The target is DNA-binding protein HU-beta from the Terrabacteria group.

Target sequence: MNQRELAWQVAKQLDYNKADVEEIIDCFLRNITTAMAAGEKVRLVGFGIFETHNRAGREGRNPQTGEKIFIPETKTPAFIAGRVLKDAVKHTPQTETPPLS

Starting binder: SELDEMQSRVSLLYIQTMKRAEQLKDPKERRRRLRIGFDALMEYEEKVEEAGDNEEALRKIAEKYAEVFEEMLKIVEALLEEEANQ

Modelled complex:
Amino acid sequence: MNQRELAWQVAKQLDYNKADVEEIIDCFLRNITTAMAAGEKVRLVGFGIFETHNRAGREGRNPQTGEKIFIPETKTPAFIAGRVLKDAVKHTPQTETPPLS
Amino acid sequence: SELDEMQSRVSLLYIQTMKRAEQLKDPKERRRRLRIGFDALMEYEEKVEEAGDNEEALRKIAEKYAEVFEEMLKIVEALLEEEANQ
């Protein structure tokens, strides 16, 4: 399932215009990107947290020459799944007893 | 742990409630039930965050919201049963 297919599924479920939902989802993702780039966490209820992980700069050595070099800090985007999402993925409904009519 | 089990029960009741609510054929009632369920989850997660590491408060919150979602699930199941008989 790609982003367009997901947007159209959302539009169908909510009876909204497909193009408007596509634009909303695109804008939503750009806002997450912008917030994370600014060092902010984005917490989504029932889903998870988008955050950045930093590794401090450190001193290292050139393995061929032995000369000291600086290894600069790095920033990596990460997603930490929330409990609801984890439980949904891990747990498949084992049985739904059919209702008696 | 016991607390982890209690919190997972809340999650699973929420998941089941929302899954069943999505099956409602009446679009107004479906939208209403989904909104009520999400608002309750948002309240639950805010209270959990406010409680921090207070295990007793976390247990009381989990017990309360398990009952909340249990009751919501019963309402949604009754609505689905009504639709099946029409």

Every structure and every effect on binding described here comes from computation, with nothing measured in the laboratory.

## Variant 1: Asp4

D4E, in the binder's first helix, leaves predicted affinity about where it was. Asp4 forms a salt bridge with the target's Arg83, whereas glutamate, with the same charge and one more methylene, only grazes it. That bridge seems to be dispensable here. The starting design remains the incumbent, the best design so far and the basis for the next variant.

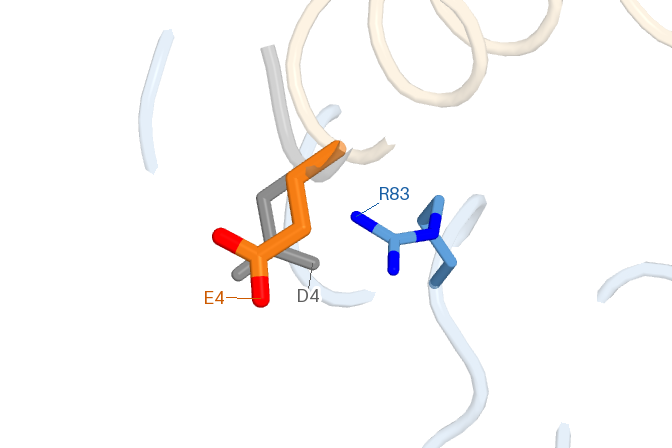
D4E beside the target's Arg83, with the old side chain in gray, the new one in orange and target residues in blue. The close-ups each come from a single predicted structure, whose polar contacts are dashed; the discussion ignores those that don't recur across predictions.

## Variant 2: Arg30

R30K, in the second helix, is predicted to be harmless. The binder's Arg30 just brushes the target's Gln13, and lysine makes no lasting contact. With the positive charge preserved and so little contact to lose, an unchanged result is reasonable. The swap is not kept.

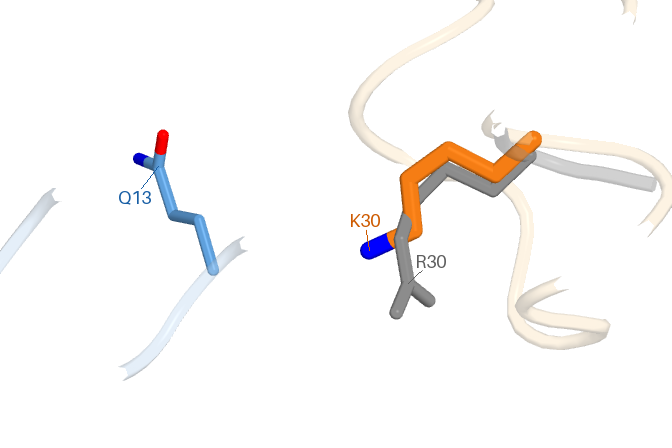
R30K near the target's Gln13.

## Variant 3: Ser8, Leu12 and Glu45

With S8G+L12I+E45P, predicted affinity falls. In the incumbent, Ser8 hydrogen-bonds to the target's Arg83, Leu12 rests against His91, and Glu45 lies on Val45 while hydrogen-bonding to the backbone of Gly46. The variant cannot be placed on the target with confidence, so its contacts are unknown.

Glycine removes a hydroxyl, isoleucine moves a branch close to the backbone, and proline lacks the amide hydrogen that a helix needs. Any of these could contribute, and all are dropped.

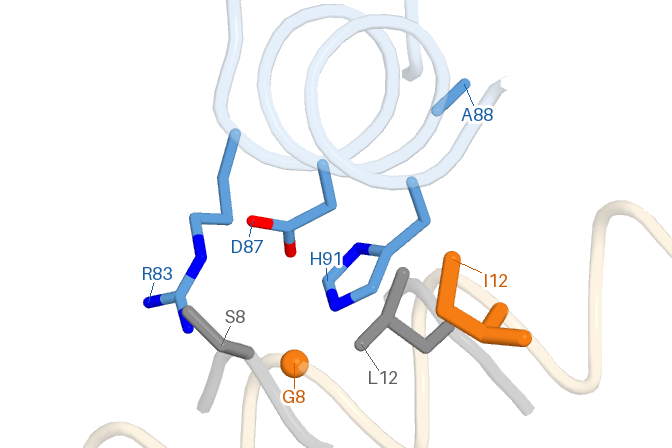
L12I and S8G with the target's Arg83, Asp87, Ala88 and His91.

## Variant 4: Asp4 and Leu41

D4E+L41Y is predicted to destabilize the complex. The incumbent's Asp4 pairs with the target's Arg83, and its Leu41, on the second helix, nestles against the target's Val45 and Val84. No reliable binding geometry emerges for the variant. Since D4E alone made little difference, suspicion falls on Tyr41, whose large ring and polar tip may fit poorly against the valines. Neither swap is kept.

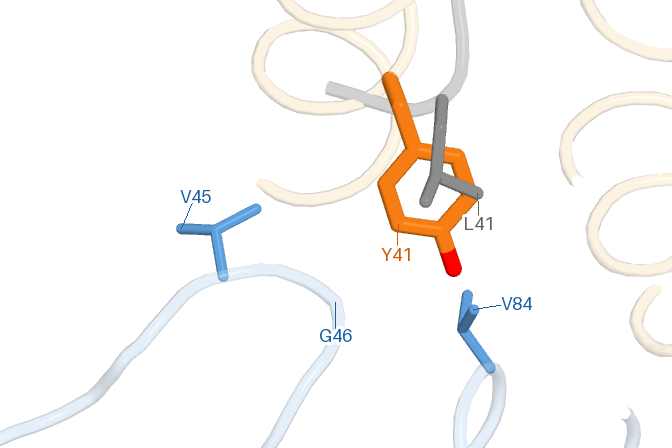
L41Y with the target's Val45, Gly46 and Val84.

## Variant 5: Gln7, Leu41 and Glu49

Predicted affinity falls with Q7L+L41V+E49D, and the incumbent stands. Its Gln7 lies along the target's Arg83 and hydrogen-bonds to it, Leu41 meets Val45 and Val84, and Glu49 skims Arg43. The variant's placement is too uncertain to yield contacts. Leucine cannot make glutamine's side-chain hydrogen bond, and both valine and aspartate have less reach than the residues they replace, but these possible costs cannot be separated.

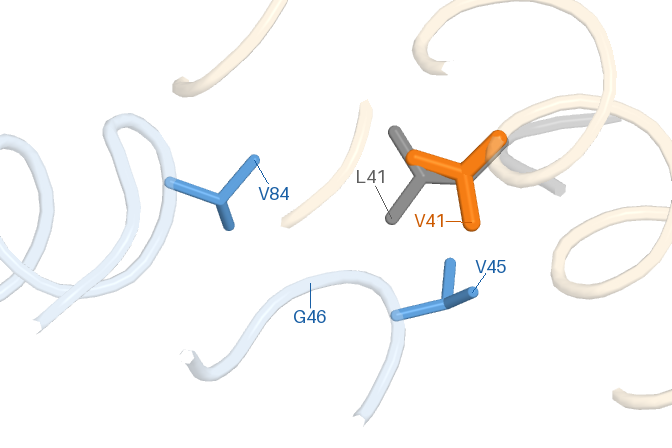
L41V with the target's Val45, Gly46 and Val84.

## Variant 6: Ile15 and Glu45

I15Y+E45Y is predicted to be very harmful. The binder's Ile15 sits against Val84, Asp87 and Ala88 on a target helix, while its Glu45 meets the target loop at Val45 and Gly46. With tyrosine at both positions, the model finds no convincing way to dock the binder. The rings may crowd surfaces that suit smaller side chains, though either swap could be responsible for most of the loss. Both are discarded.

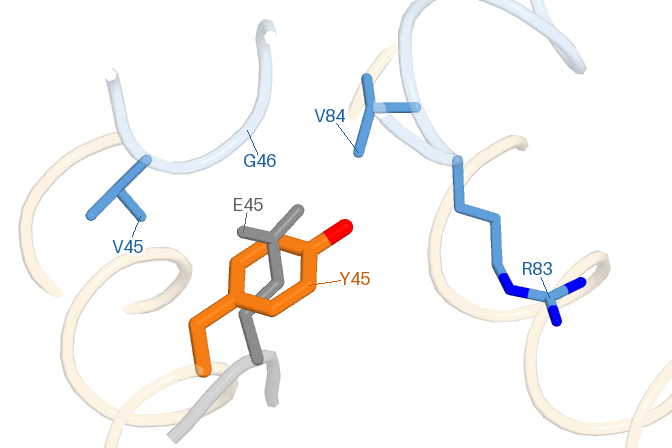
E45Y with the target's Val45, Gly46, Arg83 and Val84.

## Variant 7: Ser8

S8N lowers predicted affinity. The hydroxyl of the binder's Ser8 can hydrogen-bond to the target's Arg83, but with asparagine the whole arrangement of the complex becomes uncertain. Asparagine can also form hydrogen bonds, so polarity alone seems insufficient. Its amide is larger and holds its polar atoms farther from the helix, which may be the wrong geometry here. Ser8 stays.

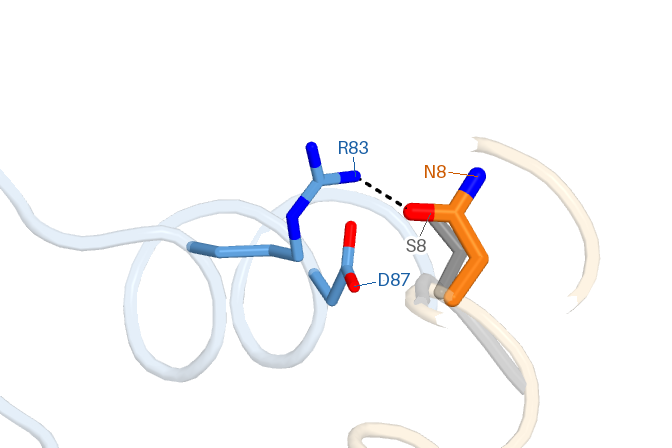
S8N with the target's Arg83 and Asp87.

## Variant 8: Ile15

For I15M, predicted affinity holds roughly steady. Methionine covers the same target residues as isoleucine: Val84, Asp87 and Ala88. A flexible, unbranched hydrophobic chain can apparently adapt to this surface, though it offers no advantage. The incumbent keeps Ile15.

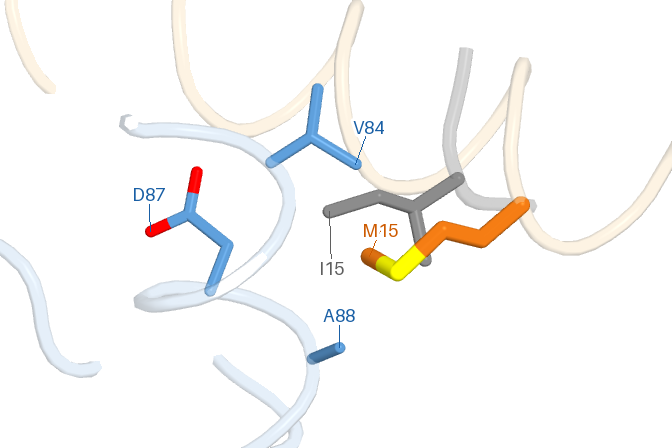
I15M with the target's Val84, Asp87 and Ala88.

## Variant 9: Gly37

G37A is predicted to stabilize the complex. Neither glycine nor alanine at this position in the second helix makes steady contact with the target, so contacts do not explain the gain. Alanine favors a helical backbone much more than glycine does, and it may steady the helix that presents the binder's Phe38, Leu41 and Met42. This variant becomes the incumbent.

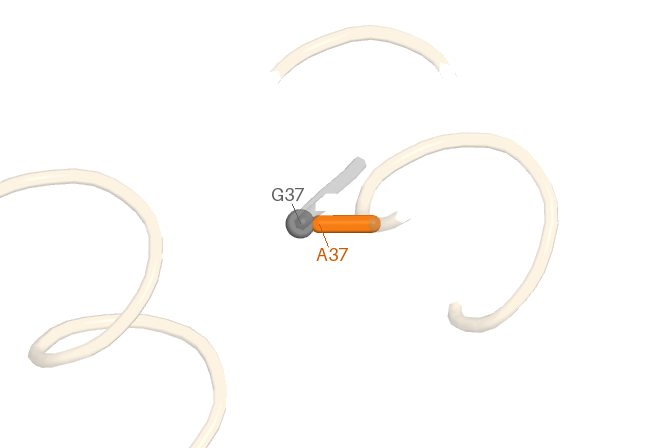
G37A, with no target residue close enough to be drawn.

## Variant 10: Ser8

Predicted affinity rises with S8T. Threonine retains serine's hydrogen bond to the target's Arg83, and the binder's Asp4 gains a backbone hydrogen bond to the same arginine. Meanwhile, the binder's Gln7 no longer lies snugly along Arg83, and its Ile15 loses touch with the target's Asp87.

Unlike glycine or asparagine, threonine keeps a hydroxyl at serine's distance from the backbone, and its extra methyl may help orient that group. Thr8 is carried forward.

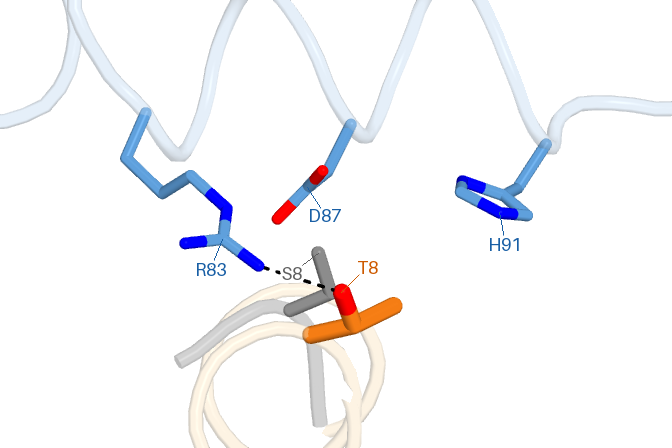
S8T with the target's Arg83, Asp87 and His91.

## Variant 11: Gln7 and Leu34

Q7R+L34F is predicted to be helpful, and both swaps join the incumbent. The binder's Leu34 had no steady partner, but Phe34 reaches the target's Leu14. Arg7 gives up glutamine's hydrogen bond and lies against the target's Arg83, bringing like charges close together. Elsewhere, the binder's Thr8 and Leu12 gain contact with Asp87 and its Glu22 with Gln13, while its Leu41 loses Val84.

An aromatic ring against leucine is an attractive explanation, but neither swap is tested alone, so the credit stays shared.

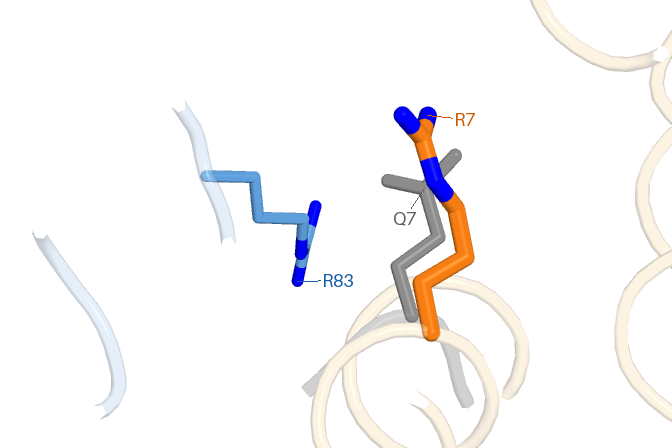
Q7R beside the target's Arg83.

## Variant 12: Asp4, Arg31 and Met42

Predicted affinity falls sharply with D4Y+R31M+M42L. Tyr4 still touches the target's Arg83 but loses aspartate's salt bridge and backbone hydrogen bond. The incumbent's Arg31 hydrogen-bonds to the backbone of the target's Leu14 and rests on Leu14 and Tyr16, whereas Met31 only grazes Tyr16. Leu42 keeps methionine's contact with Val45.

The binder's Arg30 and Glu45 also lose their hydrogen bonds to the target backbone at Lys12 and Gly46, respectively. Its Glu22 gains a hydrogen bond to Gln13 and its Leu41 regains Val84, but these apparently cannot offset such widespread polar losses. No one swap can be singled out, and none is kept.

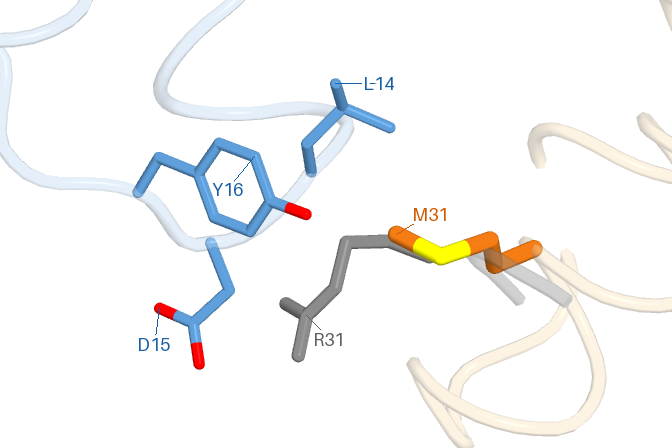
R31M with the target's Leu14, Asp15 and Tyr16.

## Variant 13: Pro27

P27Y is predicted to destabilize the complex severely. Proline and tyrosine both touch the target's Asp15, and the notable changes lie elsewhere. The binder's Arg30 and Arg31 lose their hydrogen bonds to the backbone of Lys12 and Leu14, respectively, and its Leu12 leaves Asp87. Arg31 bonds to the target's Tyr16 instead, and the binder's Leu41 regains Val84.

Compact, rigid proline may shape the start of the second helix so that the arginines reach the target backbone, a fit that a bulky ring could disturb. Pro27 stays.

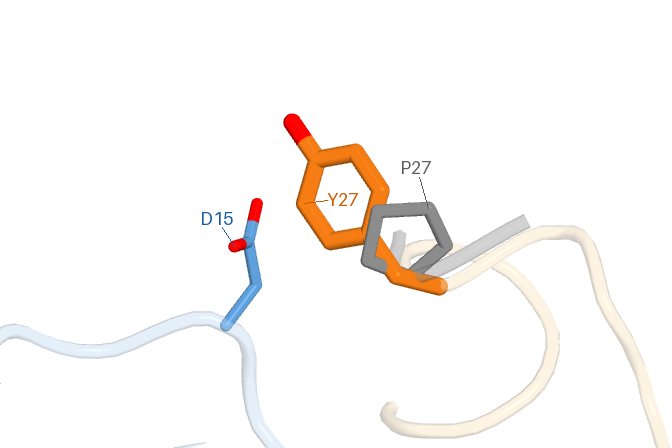
P27Y beside the target's Asp15.

## Variant 14: Ile15, Glu22 and Asp39

With I15V+E22K+D39N, predicted affinity rises. Val15 only skims the target's Val84 and Ala88, where isoleucine sat firmly. Lys22 touches the target's Gln13 as glutamate did, and position 39 has no steady partner before or after. The binder's Arg30 loses its hydrogen bond to the backbone of Lys12.

These contacts do not account for the gain. The swaps make the binder less negative, which might matter, but their effects are not isolated. All three pass into the incumbent.

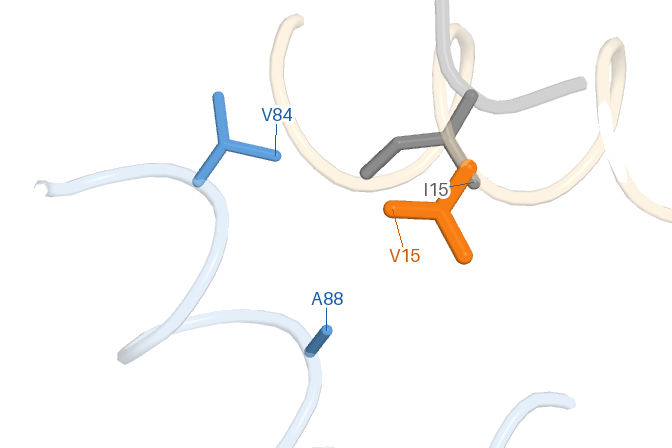
I15V with the target's Val84 and Ala88.

## Variant 15: Gln16

Q16R makes no appreciable difference to predicted affinity. Neither side chain at this first-helix position holds a contact with the target. Extra length and positive charge seem to offer little without a partner, and the incumbent retains Gln16.

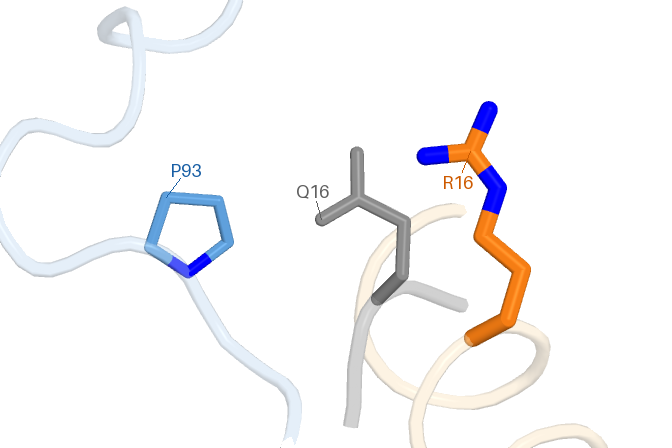
Q16R near the target's Pro93.

## Variant 16: Arg7, Gln16 and Lys74

R7S+Q16V+K74H is predicted to be harmful. Ser7 touches the target's Arg83 without arginine's like charge. Position 16 and position 74, in the third helix, make no steady target contact with either residue. The binder's Val15 settles against Ala88, and its Arg30 recovers the hydrogen bond to the Lys12 backbone.

The contacts look favorable and so leave the loss unexplained. One possibility is a less stable binder, since each new residue favors helices less than the one it replaces. The swaps are set aside.

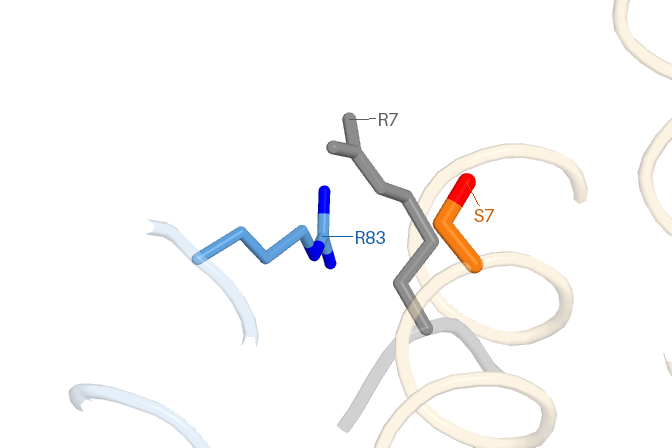
R7S beside the target's Arg83.

## Variant 17: Lys47

K47A is predicted to be harmless. Neither lysine nor alanine at this second-helix position engages the target. The nearby binder residue Glu49 loses its salt bridge to the target's Arg43, and the unchanged outcome suggests that this bridge contributes little. The swap is not adopted.

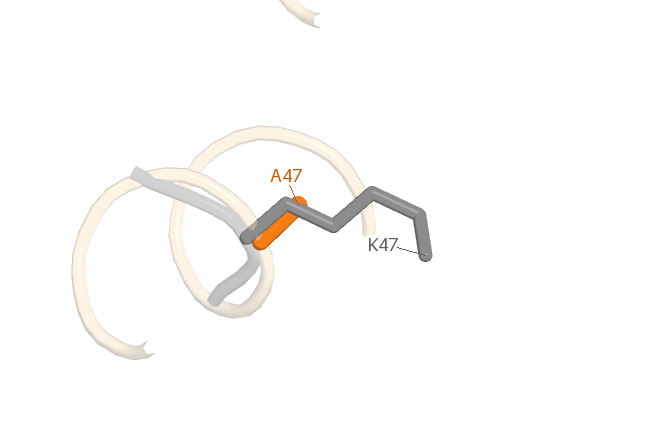
K47A, with no target residue near enough to be shown.

## The resulting design

The best design overall is variant 14, which carries Q7R+T-for-serine at position 8 (S8T) along with I15V+E22K+L34F+G37A+D39N. Its predicted affinity is far above that of the starting design, and its interface is modelled with confidence.

Final binder: SELDEMRTRVSLLYVQTMKRAKQLKDPKERRRRFRIAFNALMEYEEKVEEAGDNEEALRKIAEKYAEVFEEMLKIVEALLEEEANQ

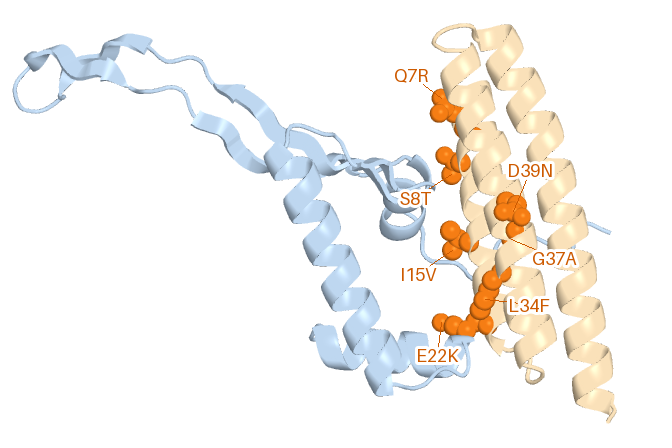
The whole final complex, with the target in pale blue, the binder in pale orange and side chains that differ from the start as orange spheres.

## What the target wants

Along the target helix bearing Arg83, Val84 and Asp87, the predictions favor a small hydroxyl residue at binder position 8, with threonine ahead of serine and asparagine disfavored. The binder's Asp4 pairs with Arg83, Ser11 hydrogen-bonds to Asp87, Tyr14 covers Val84, and Leu12 meets Asp87 and His91. Position 15 accommodates isoleucine, methionine or valine. Arg7 is tolerated beside Arg83 despite its charge.

Around the target's Val45, the modelled interface rests on the binder's hydrophobic Phe38, Leu41 and Met42, with Glu45 hydrogen-bonding to the Gly46 backbone. Leucine is the best-supported choice at position 41, and alanine is preferred to glycine at position 37, probably for the sake of the helix.

From the target's Gln13 to Tyr16, the predictions favor keeping the binder's compact Pro27, with Arg30 and Arg31 placed to donate hydrogen bonds to the target backbone and Phe34 against Leu14. The evidence is most direct for Pro27, since Arg31 and Phe34 were changed only alongside other residues.

The predictions argue against tyrosine at position 27 and, less directly, at position 41. Combinations that put tyrosine at positions 4, 15 or 45, or glycine and proline within the contacting helices, also fare poorly. On this target, keeping the hydrogen bonds to Arg83 and the Leu14 backbone on well-formed helices appears more valuable than adding bulk.